Student: How does this antibody Fv sit on its target, an MJ1316 RNA cyclic group end recognition domain-containing protein from Pyrodictiaceae?

Target: MPGRRGEIHEAVARFFHTSSTGYIVIAERGTATGVKRIPRERIARVTRSHLVLEDGTVIPLHRVIAIEDGEGGTIWQRYKSSKDGEREA

Starting design: VH: QVQLVQSGAEVKKPGSSVKVSCRASGGTSRNPRMSWVRQAPGQGLEWMGGINLIYGTAHYAQKFQGRVTITADASTSTAYMELSSLRSEDTAVYYCARLTLVYLESDGSYYYIMAYWGQGTLVTVSS VL: AIRMTQSPSSVSASVGDRVTITCRASQSIDSAVAWYQQKPGKAPKLLIYSASSLQSGVPSRFSGSGSGTDFTLTISSLQPEDFATYYCQQEFISLYTFGPGTKVDIK

Predicted structure:
């Protein structure tokens, strides 16, 4: 299990029950940016291991790389070190 | 405890619209959510749509998309459901329900359930 | 949309009987099922959420089980006040859907 599963779950869960806007950002091959931004309103359910979207799509939490608020800020991001995916954002 | 009180029964003609209200009292939450469910005579329960009372974001069952509008007045803790282009098949009892956020420890799930229900509002559509 | 079915559509039973009602979802929904009791002229009353969690104030003779697509509501010893119609409802996504209901009648 990822060493961040509790941290990711807690961040996503907090976003889910406290926010009405904003995005969960996931890694996604085949997009121009390599990411996909999922609006808060498309999220139906959060579990310890995955998100359920309103269309029934299941997305593993380990694919979440960031959480954005509705005002352009970053609420959470996966990478914190300079070598292992720290973001300059 | 949460109590939900709905507006009174209405008799409507085909082609008109109806607006049912549901006022919540007791209990507060940061993200209160309400649903509307109807039940035709002798029939089962049919979810129509829901709304967040604070943020006003509504969502609808596909069957009602384009005919139902759900709104809220956060200052009075009241949700409204308006159904347009009424037909005799829309004769039903219309319920509002307040959603409660639940946490399931076994898998860490967070989601909403319909824990509290209004008394129902009979809408009769007849020519 | 996630379709919910119920079986049986009705059941005749006596006080003291064990009654089992089943519900099936058109796709896997984990444990995301609620069960409601409804008596004539009354609003539905939540009995069970998350497939097996008993709502506060609901008698322990009611229980729920299942995960995935198949779910069960059980009344271990039917009481006179339990004659009602029972509905399952998926709570997996917020576009909720109900089963068609199961009427429990006195034999």
């Amino acid at each position: 299990m990822p060493g961040r599963r509790g941290e990711i779950h807690e961040a996503v869960a907090r976003f889910f029950h406290t926010s009405s806007t904003g995005y969960i950002v996931i890694a996604e091959r085949g997009t121009a940016t390599g990411v996909k931004r999922i609006p808060r309103e498309r999220i139906a359910r959060v579990t310890r291991s995955h998100l359920v979207l309103e269309d029934g799509t299941v997305i593993p939490l380990h694919r979440v790389i960031a959480i954005e608020d509705g005002e352009g800020g970053t609420i959470w991001q996966r990478y914190k070190s300079s070598k292992d995916g720290e973001r300059e954002a | 405890q949460v109590q939900l009180v709905q507006s009174g029964a209405e008799v409507k003609k085909p082609g008109s619209s109806v607006k049912v209200s549901c006022r919540a009292s007791g209990g507060t939450s940061r993200n209160p959510r309400m649903s509307w469910v109807r039940q035709a005579p002798g029939q089962g329960l049919e979810w129509m749509g829901g709304i967040n009372l604070i943020y006003g974001t509504a969502h609808y069952a596909q069957k009602f998309q384009g005919r139902v509008t759900i709104t809220a007045d956060a200052s009075t803790s009241t949700a409204y459901m308006e159904l347009s282009s009424l037909r005799s098949e829309d004769t039903a009892v219309y319920y509002c329900a307040r959603l409660t956020l639940v946490y399931l420890e076994s898998d860490g799930s967070y989601y909403y359930i319909m824990a509290y229900w209004g008394q129902g509002t009979l809408v009769t559509v007849s020519s | 949309a996630i379709r919910m079915t119920q079986s049986p559509s009705s059941v005749s039973a006596s006080v003291g009987d064990r009654v089992t009602i089943t519900c099936r979802a058109s796709q896997s929904i984990d444990s995301a099922v609620a069960w409601y009791q409804q008596k004539p002229g009354k609003a539905p009353k939540l009995l069970i959420y998350s497939a097996s969690s008993l709502q506060s104030g609901v008698p322990s003779r009611f229980s729920g089980s299942g995960s995935g697509t198949d779910f069960t509501l059980t009344i271990s010893s039917l009481q006179p006040e339990d004659f009602a119609t029972y509905y399952c409802q998926q709570e997996f996504i917020s576009l909720y859907t109900f089963g068609p209901g199961t009427k429990v009648d006195i034999k």

Tutor: All structures and binding outcomes here are computed, not measured. H: and L: mark the heavy and light chains, each numbered sequentially; unprefixed residues are the target's.

CDR-H3 supplies most contacts. H:L101, H:Y110 and H:Y112 gather around helical F16, H:Y111 lies against strand residue R45, and the loop's backbone hydrogen-bonds to H9, V46 and R48. CDR-H1 reaches H17, CDR-H2 touches S20, and CDR-L3 meets V52 and E54.

Student: What does H:Y55H + H:Y103W + H:S106L + H:S109V do?

Tutor: It is predicted to bind more weakly. H:Y55 in CDR-H2 originally rests on S20, while the other three, in CDR-H3, lie along R45 through R48. The variant has no reliable pose, so its contacts cannot identify a cause. The starting design remains the baseline.

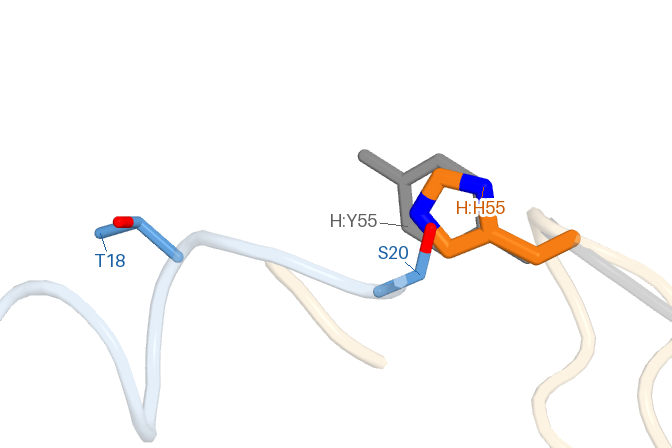
H:Y55H overlaid on the starting pose near T18 and S20, with the old side chain gray, the new orange and target residues blue. Here and below, any dashes link polar atoms that lie close in one sampled model; a bond that most other predictions lack is treated as absent in the text.

Student: And H:D107T + H:Y111F, both in CDR-H3?

Tutor: Predicted affinity increases, making this the baseline. Phenylalanine keeps the packing on R45, suggesting the tyrosine hydroxyl is dispensable. H:T107 loses a backbone hydrogen bond to R48, while L:E91 gains one to R45. Neither mutation can be credited alone.

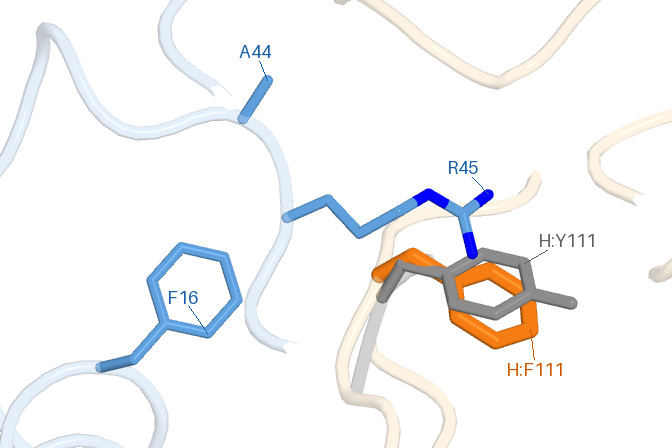
H:Y111F beside F16, A44 and R45.

Student: What about H:S109D + L:I93H?

Tutor: The pair is predicted to stabilize the complex and is carried forward. Where serine only grazed the target, H:D109 forms a salt bridge with R45 and packs against T47. In CDR-L3, histidine replaces a loosely touching isoleucine and settles against D55 and G56. Backbone bonds to R48 and E54 also appear. Pairing opposite charges plausibly contributes.

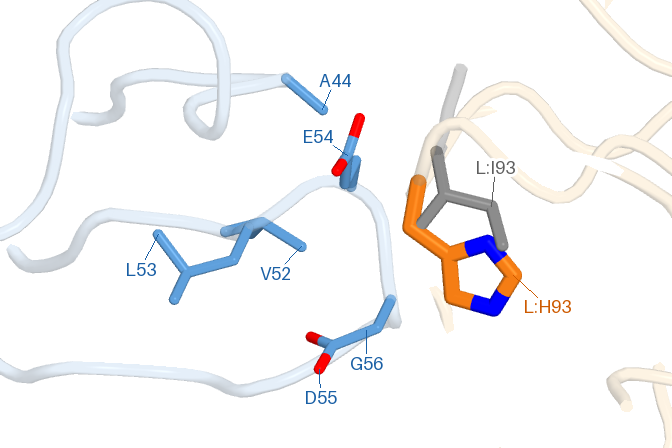
L:I93H with the stretch from V52 to G56.

Student: How does H:Y55T + L:S50Y fare?

Tutor: It is computed to be unfavorable, so the baseline stays. H:Y55 packs on S20 and T21 and bonds to the S20 backbone; the shorter threonine hardly reaches them. In CDR-L2, either residue only brushes R45. L:D30 gains a salt bridge to R45, but the bonds from H:R33 to I43 and L:E91 to R45 disappear, perhaps outweighing it.

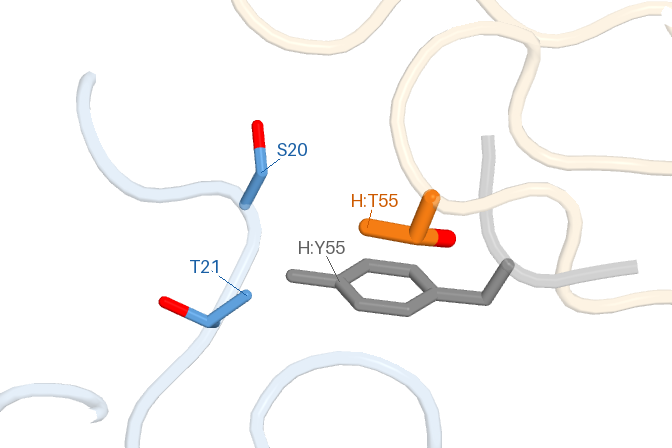
H:Y55T next to S20 and T21.

Student: Suppose we make H:E105N + H:S106F + H:G108A + L:S94E.

Tutor: Predicted affinity decreases sharply, and the variant is dropped with its placement uncertain. In the baseline, H:E105 and H:S106 skim R48, H:G108 bonds to H9, and L:S94 pairs backbones with E54. A glutamate beside E54 could be repelled, though that is only an inference.

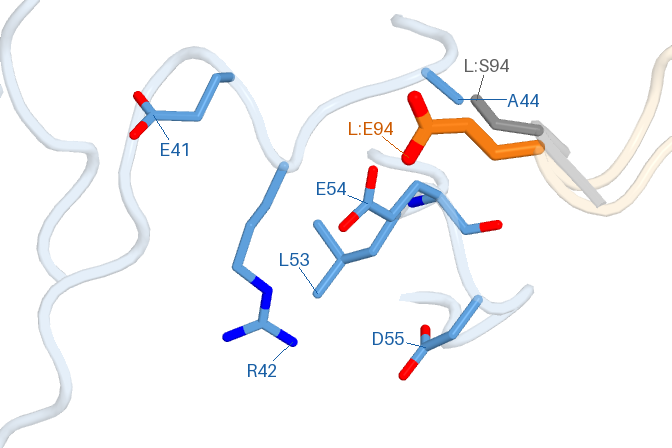
L:S94E overlaid on the baseline pose near L53, E54 and D55.

Student: What happens with H:N31H + H:Y55R + H:L101F + L:S50L?

Tutor: This variant is predicted to bind much more weakly and is set aside. It alters H:N31 in CDR-H1 and H:Y55, which hold the S19 to T21 loop, along with the leucine against F16 and H17 and a marginal R45 contact. Larger side chains might crowd the site, but no dependable pose shows this.

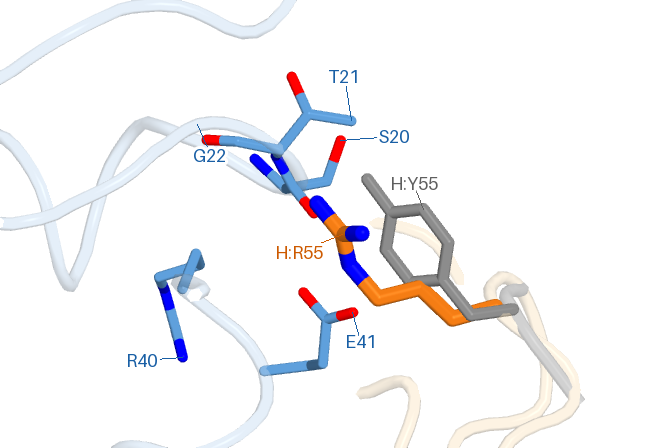
H:Y55R overlaid on the baseline pose near S20, T21, R40 and E41.

Student: And H:N52F + H:Y55H + L:E91T + L:S94G?

Tutor: Together they are computed to be favorable and become the baseline. In CDR-H2, H:F52 packs on E41, which asparagine scarcely touched, and H:H55 shifts there from S20 and T21. In CDR-L3, L:T91 keeps the backbone bond to R45 and adds another hydrogen bond, while L:G94 preserves the E54 backbone pairing. H:R33 loses its bonds to E41 and I43, but also a potentially repulsive approach to R40. H:Y55H appeared in a weaker variant too, so its companions evidently matter.

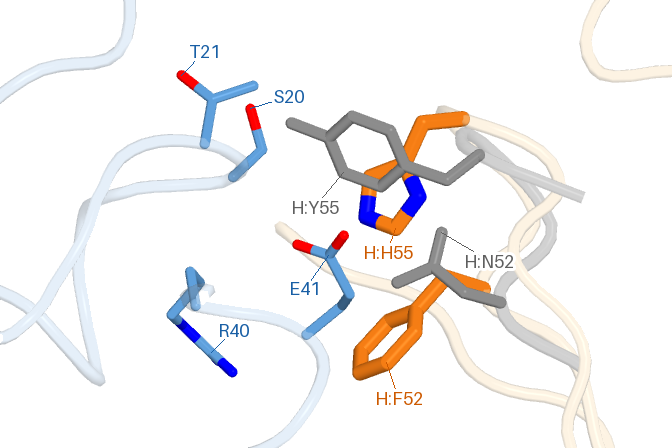
H:Y55H and H:N52F with S20, T21, R40 and E41.

Student: What comes of H:D109N + H:F111W?

Tutor: They are predicted to destabilize the complex greatly and are not kept. No trustworthy pose emerges. Both positions face R45: asparagine removes the salt bridge's negative charge, and tryptophan needs more room than phenylalanine. Either could be responsible.

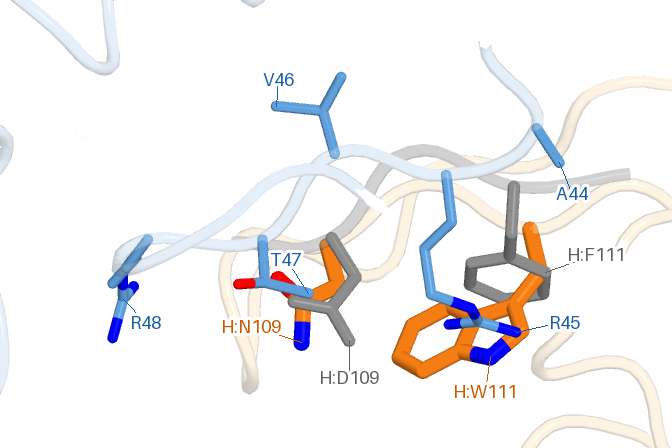
H:D109N and H:F111W overlaid on the baseline pose along A44 to R48.

Student: How about H:E105P + H:D109Y?

Tutor: Predicted affinity decreases steeply, leaving the baseline unchanged and the new contacts unresolved. H:E105 bonds to R48 through its backbone, whose shape proline may constrain, and tyrosine cannot replace the aspartate's charge at R45.

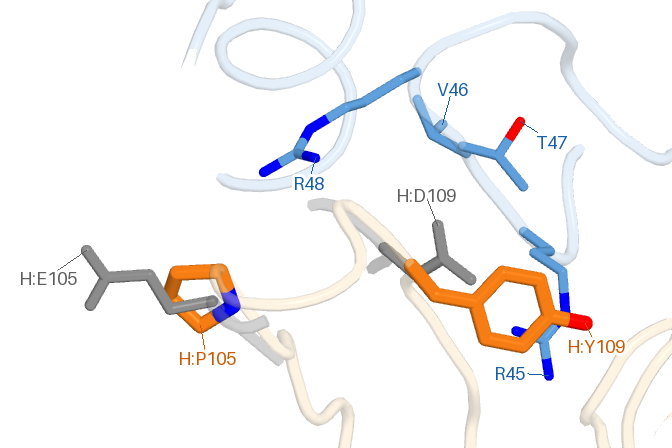
H:D109Y and H:E105P overlaid on the baseline pose along R45 to R48.

Student: What about H:Y112R + L:T91D?

Tutor: The pair is computed to be strongly unfavorable and is discarded. H:R112 still touches F16 and gains an E54 salt bridge and an I43 backbone bond, but trades tyrosine's hydrogen bond to R40 for neighboring positive charges. L:D91 turns a hydrogen bond to R45 into a salt bridge. Repulsion or the lost ring may explain why extra salt bridges are not enough.

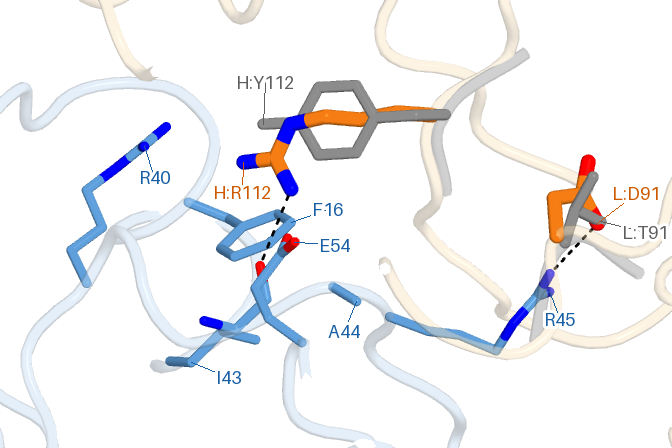
H:Y112R and L:T91D among F16, R40, I43, R45 and E54.

Student: And H:D109I + H:Y112K?

Tutor: Binding is predicted to be far weaker, so we keep the baseline. The pose is uncertain, but isoleucine cannot form the R45 salt bridge, and lysine substitutes a positive charge for the ring that contacts F16 and R40.

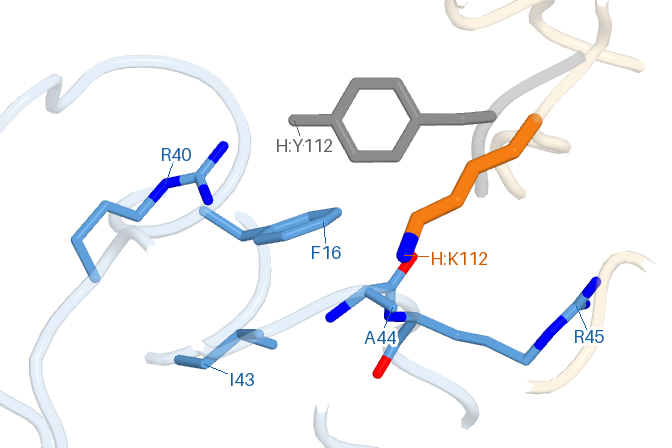
H:Y112K overlaid on the baseline pose near F16, R40 and A44.

Student: What does H:D109E + L:H93L give?

Tutor: A large decrease in predicted affinity, and it is not adopted. Glutamate keeps the charge facing R45 but is longer, while leucine removes the polar ring against D55 and G56. Without a convincing pose, I cannot separate their effects.

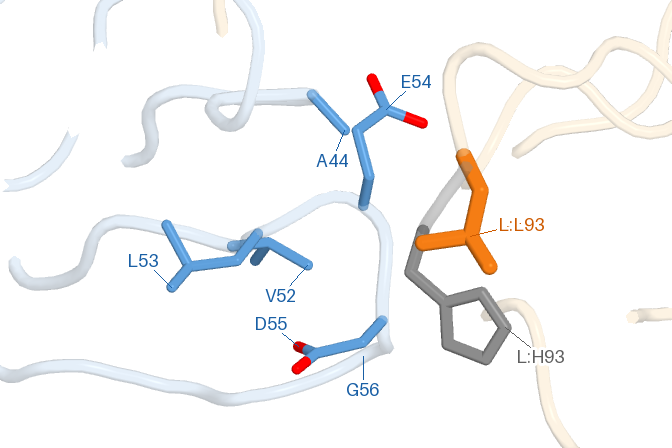
L:H93L alongside V52, E54, D55 and G56.

Student: Consider H:D109E + H:Y110F + H:Y112S + L:L95F.

Tutor: That set is predicted to destabilize the complex severely; the baseline stands. Besides lengthening the R45 partner, it removes the hydroxyl from H:Y110, which lies against A13, F16 and H17, strips another ring from F16, and enlarges a CDR-L3 residue grazing E54 and D55. The new arrangement is too uncertain to assign blame.

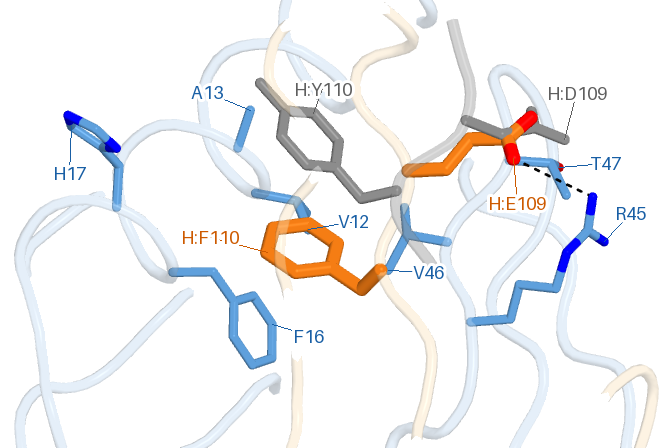
H:Y110F and H:D109E with A13, F16, H17, R45 and T47.

Student: How does H:F111Y + L:A32Q compare?

Tutor: It is predicted to bind much more weakly and is left behind. Tyrosine still packs on R45, and glutamine in CDR-L1 presses on it where alanine hardly did. L:D30 gains a salt bridge, but L:T91 loses both hydrogen bonds to R45. As with H:Y55T + L:S50Y, that exchange accompanies a predicted loss, suggesting the CDR-L3 grip matters more.

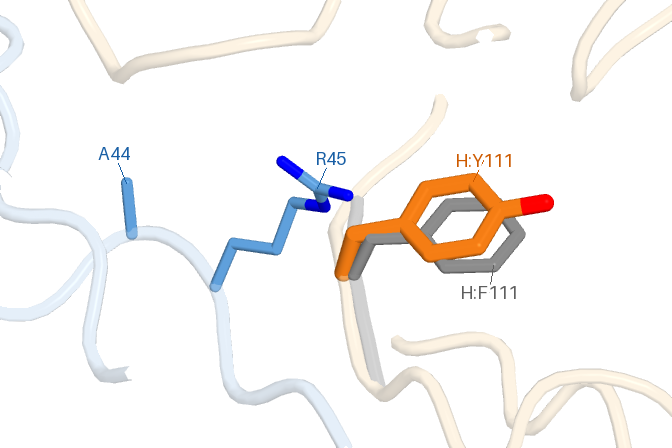
H:F111Y beside A44 and R45.

Student: What about H:G108E + H:Y112M?

Tutor: These are computed to be highly unfavorable and go no further. Glutamate adds charge where glycine's backbone bonds to H9, and methionine lacks the ring and hydroxyl that meet F16 and R40. Those are possible causes only, since no pose is reliable.

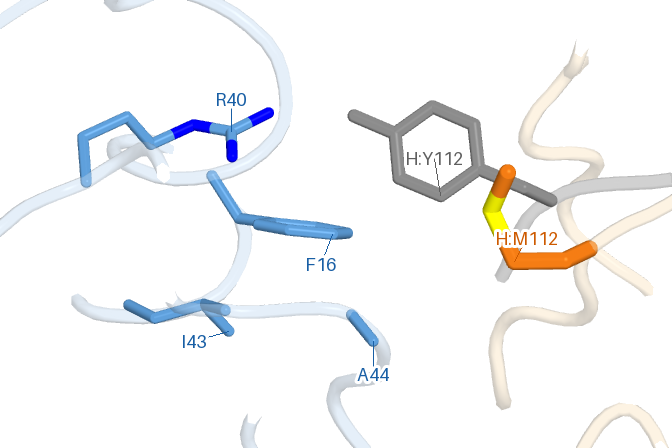
H:Y112M overlaid on the baseline pose near F16, R40, I43 and A44.

Student: And H:D109N + H:F111T?

Tutor: Predicted affinity decreases markedly, so the baseline holds. The placement is unclear, but R45 would lose both its charged partner and the ring beside it. Both H:D109N variants also change H:F111, so the charge's own contribution remains unknown.

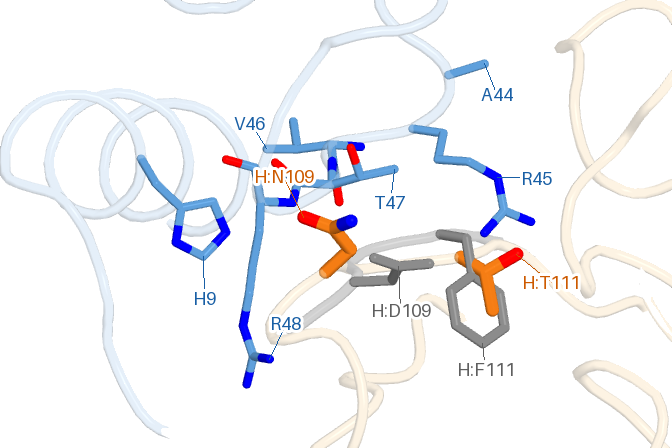
H:D109N and H:F111T overlaid on the baseline pose near R45, V46 and T47.

Student: What happens with H:T28S + H:L104D?

Tutor: The variant is predicted to bind more tightly and becomes the baseline. Neither position, in CDR-H1 and CDR-H3 respectively, steadily touches the target before or after. Elsewhere, H:F52 gains packing on S20, H:R33 regains its E41 bond and its proximity to R40, and H:G108 loses its H9 bond. These contacts do not clearly explain the gain.

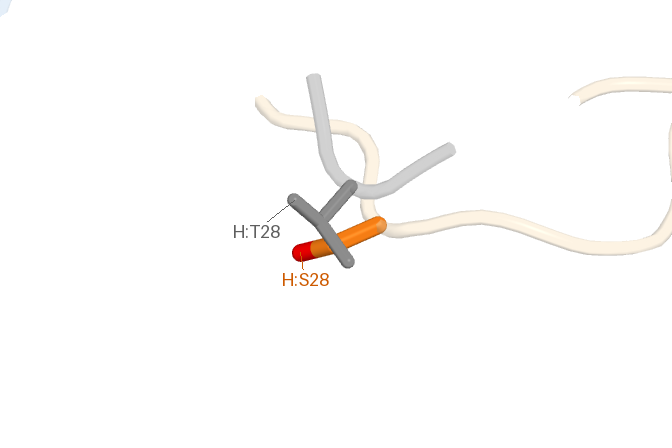
H:T28S, with no target residue close enough to draw.

Student: And H:S106R + H:G108L?

Tutor: Predicted affinity is essentially unchanged, so the baseline stays. Arginine loses serine's faint contact with R48. Leucine packs on R48 and restores the H9 backbone bond, suggesting there is room for more than glycine here.

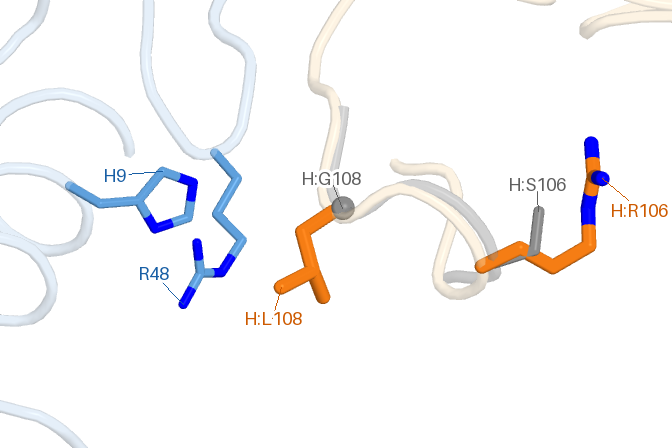
H:G108L and H:S106R with H9 and R48.

Student: Which design is best overall?

Tutor: The one carrying H:T28S + H:N52F + H:Y55H + H:L104D + H:D107T + H:S109D + H:Y111F + L:E91T + L:I93H + L:S94G. It is predicted to bind far more tightly than the start, with a confidently modeled interface.

Final design: VH: QVQLVQSGAEVKKPGSSVKVSCRASGGSSRNPRMSWVRQAPGQGLEWMGGIFLIHGTAHYAQKFQGRVTITADASTSTAYMELSSLRSEDTAVYYCARLTLVYDESTGDYFYIMAYWGQGTLVTVSS VL: AIRMTQSPSSVSASVGDRVTITCRASQSIDSAVAWYQQKPGKAPKLLIYSASSLQSGVPSRFSGSGSGTDFTLTISSLQPEDFATYYCQQTFHGLYTFGPGTKVDIK

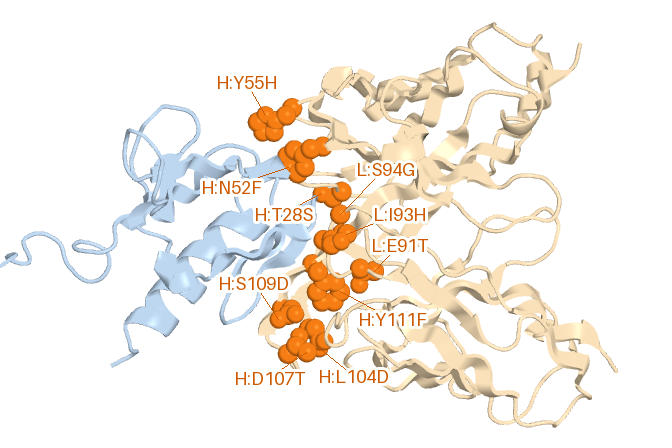
The final complex, target pale blue and binder pale orange, with side chains that differ from the start as orange spheres.

Student: So what does this target want from a binder?

Tutor: The predictions favor surrounding R45 with a short acid at H:D109, a plain aromatic ring at H:F111 and hydrogen bonds from L:T91. They favor hydrophobic cover for F16 from H:L101, H:Y110 and H:Y112, whose tyrosine also bonds to R40. Rings at H:F52 and H:H55 suit the S20 and E41 patch, while L:F92 covers V52 and V58, L:H93 meets G56, and backbone pairing holds V46 and E54.

They disfavor replacing H:D109 or H:Y112, putting an acid beside E54, and trading the CDR-L3 bonds to R45 for a salt bridge from L:D30. Because every variant combines mutations, each of these preferences remains an inference.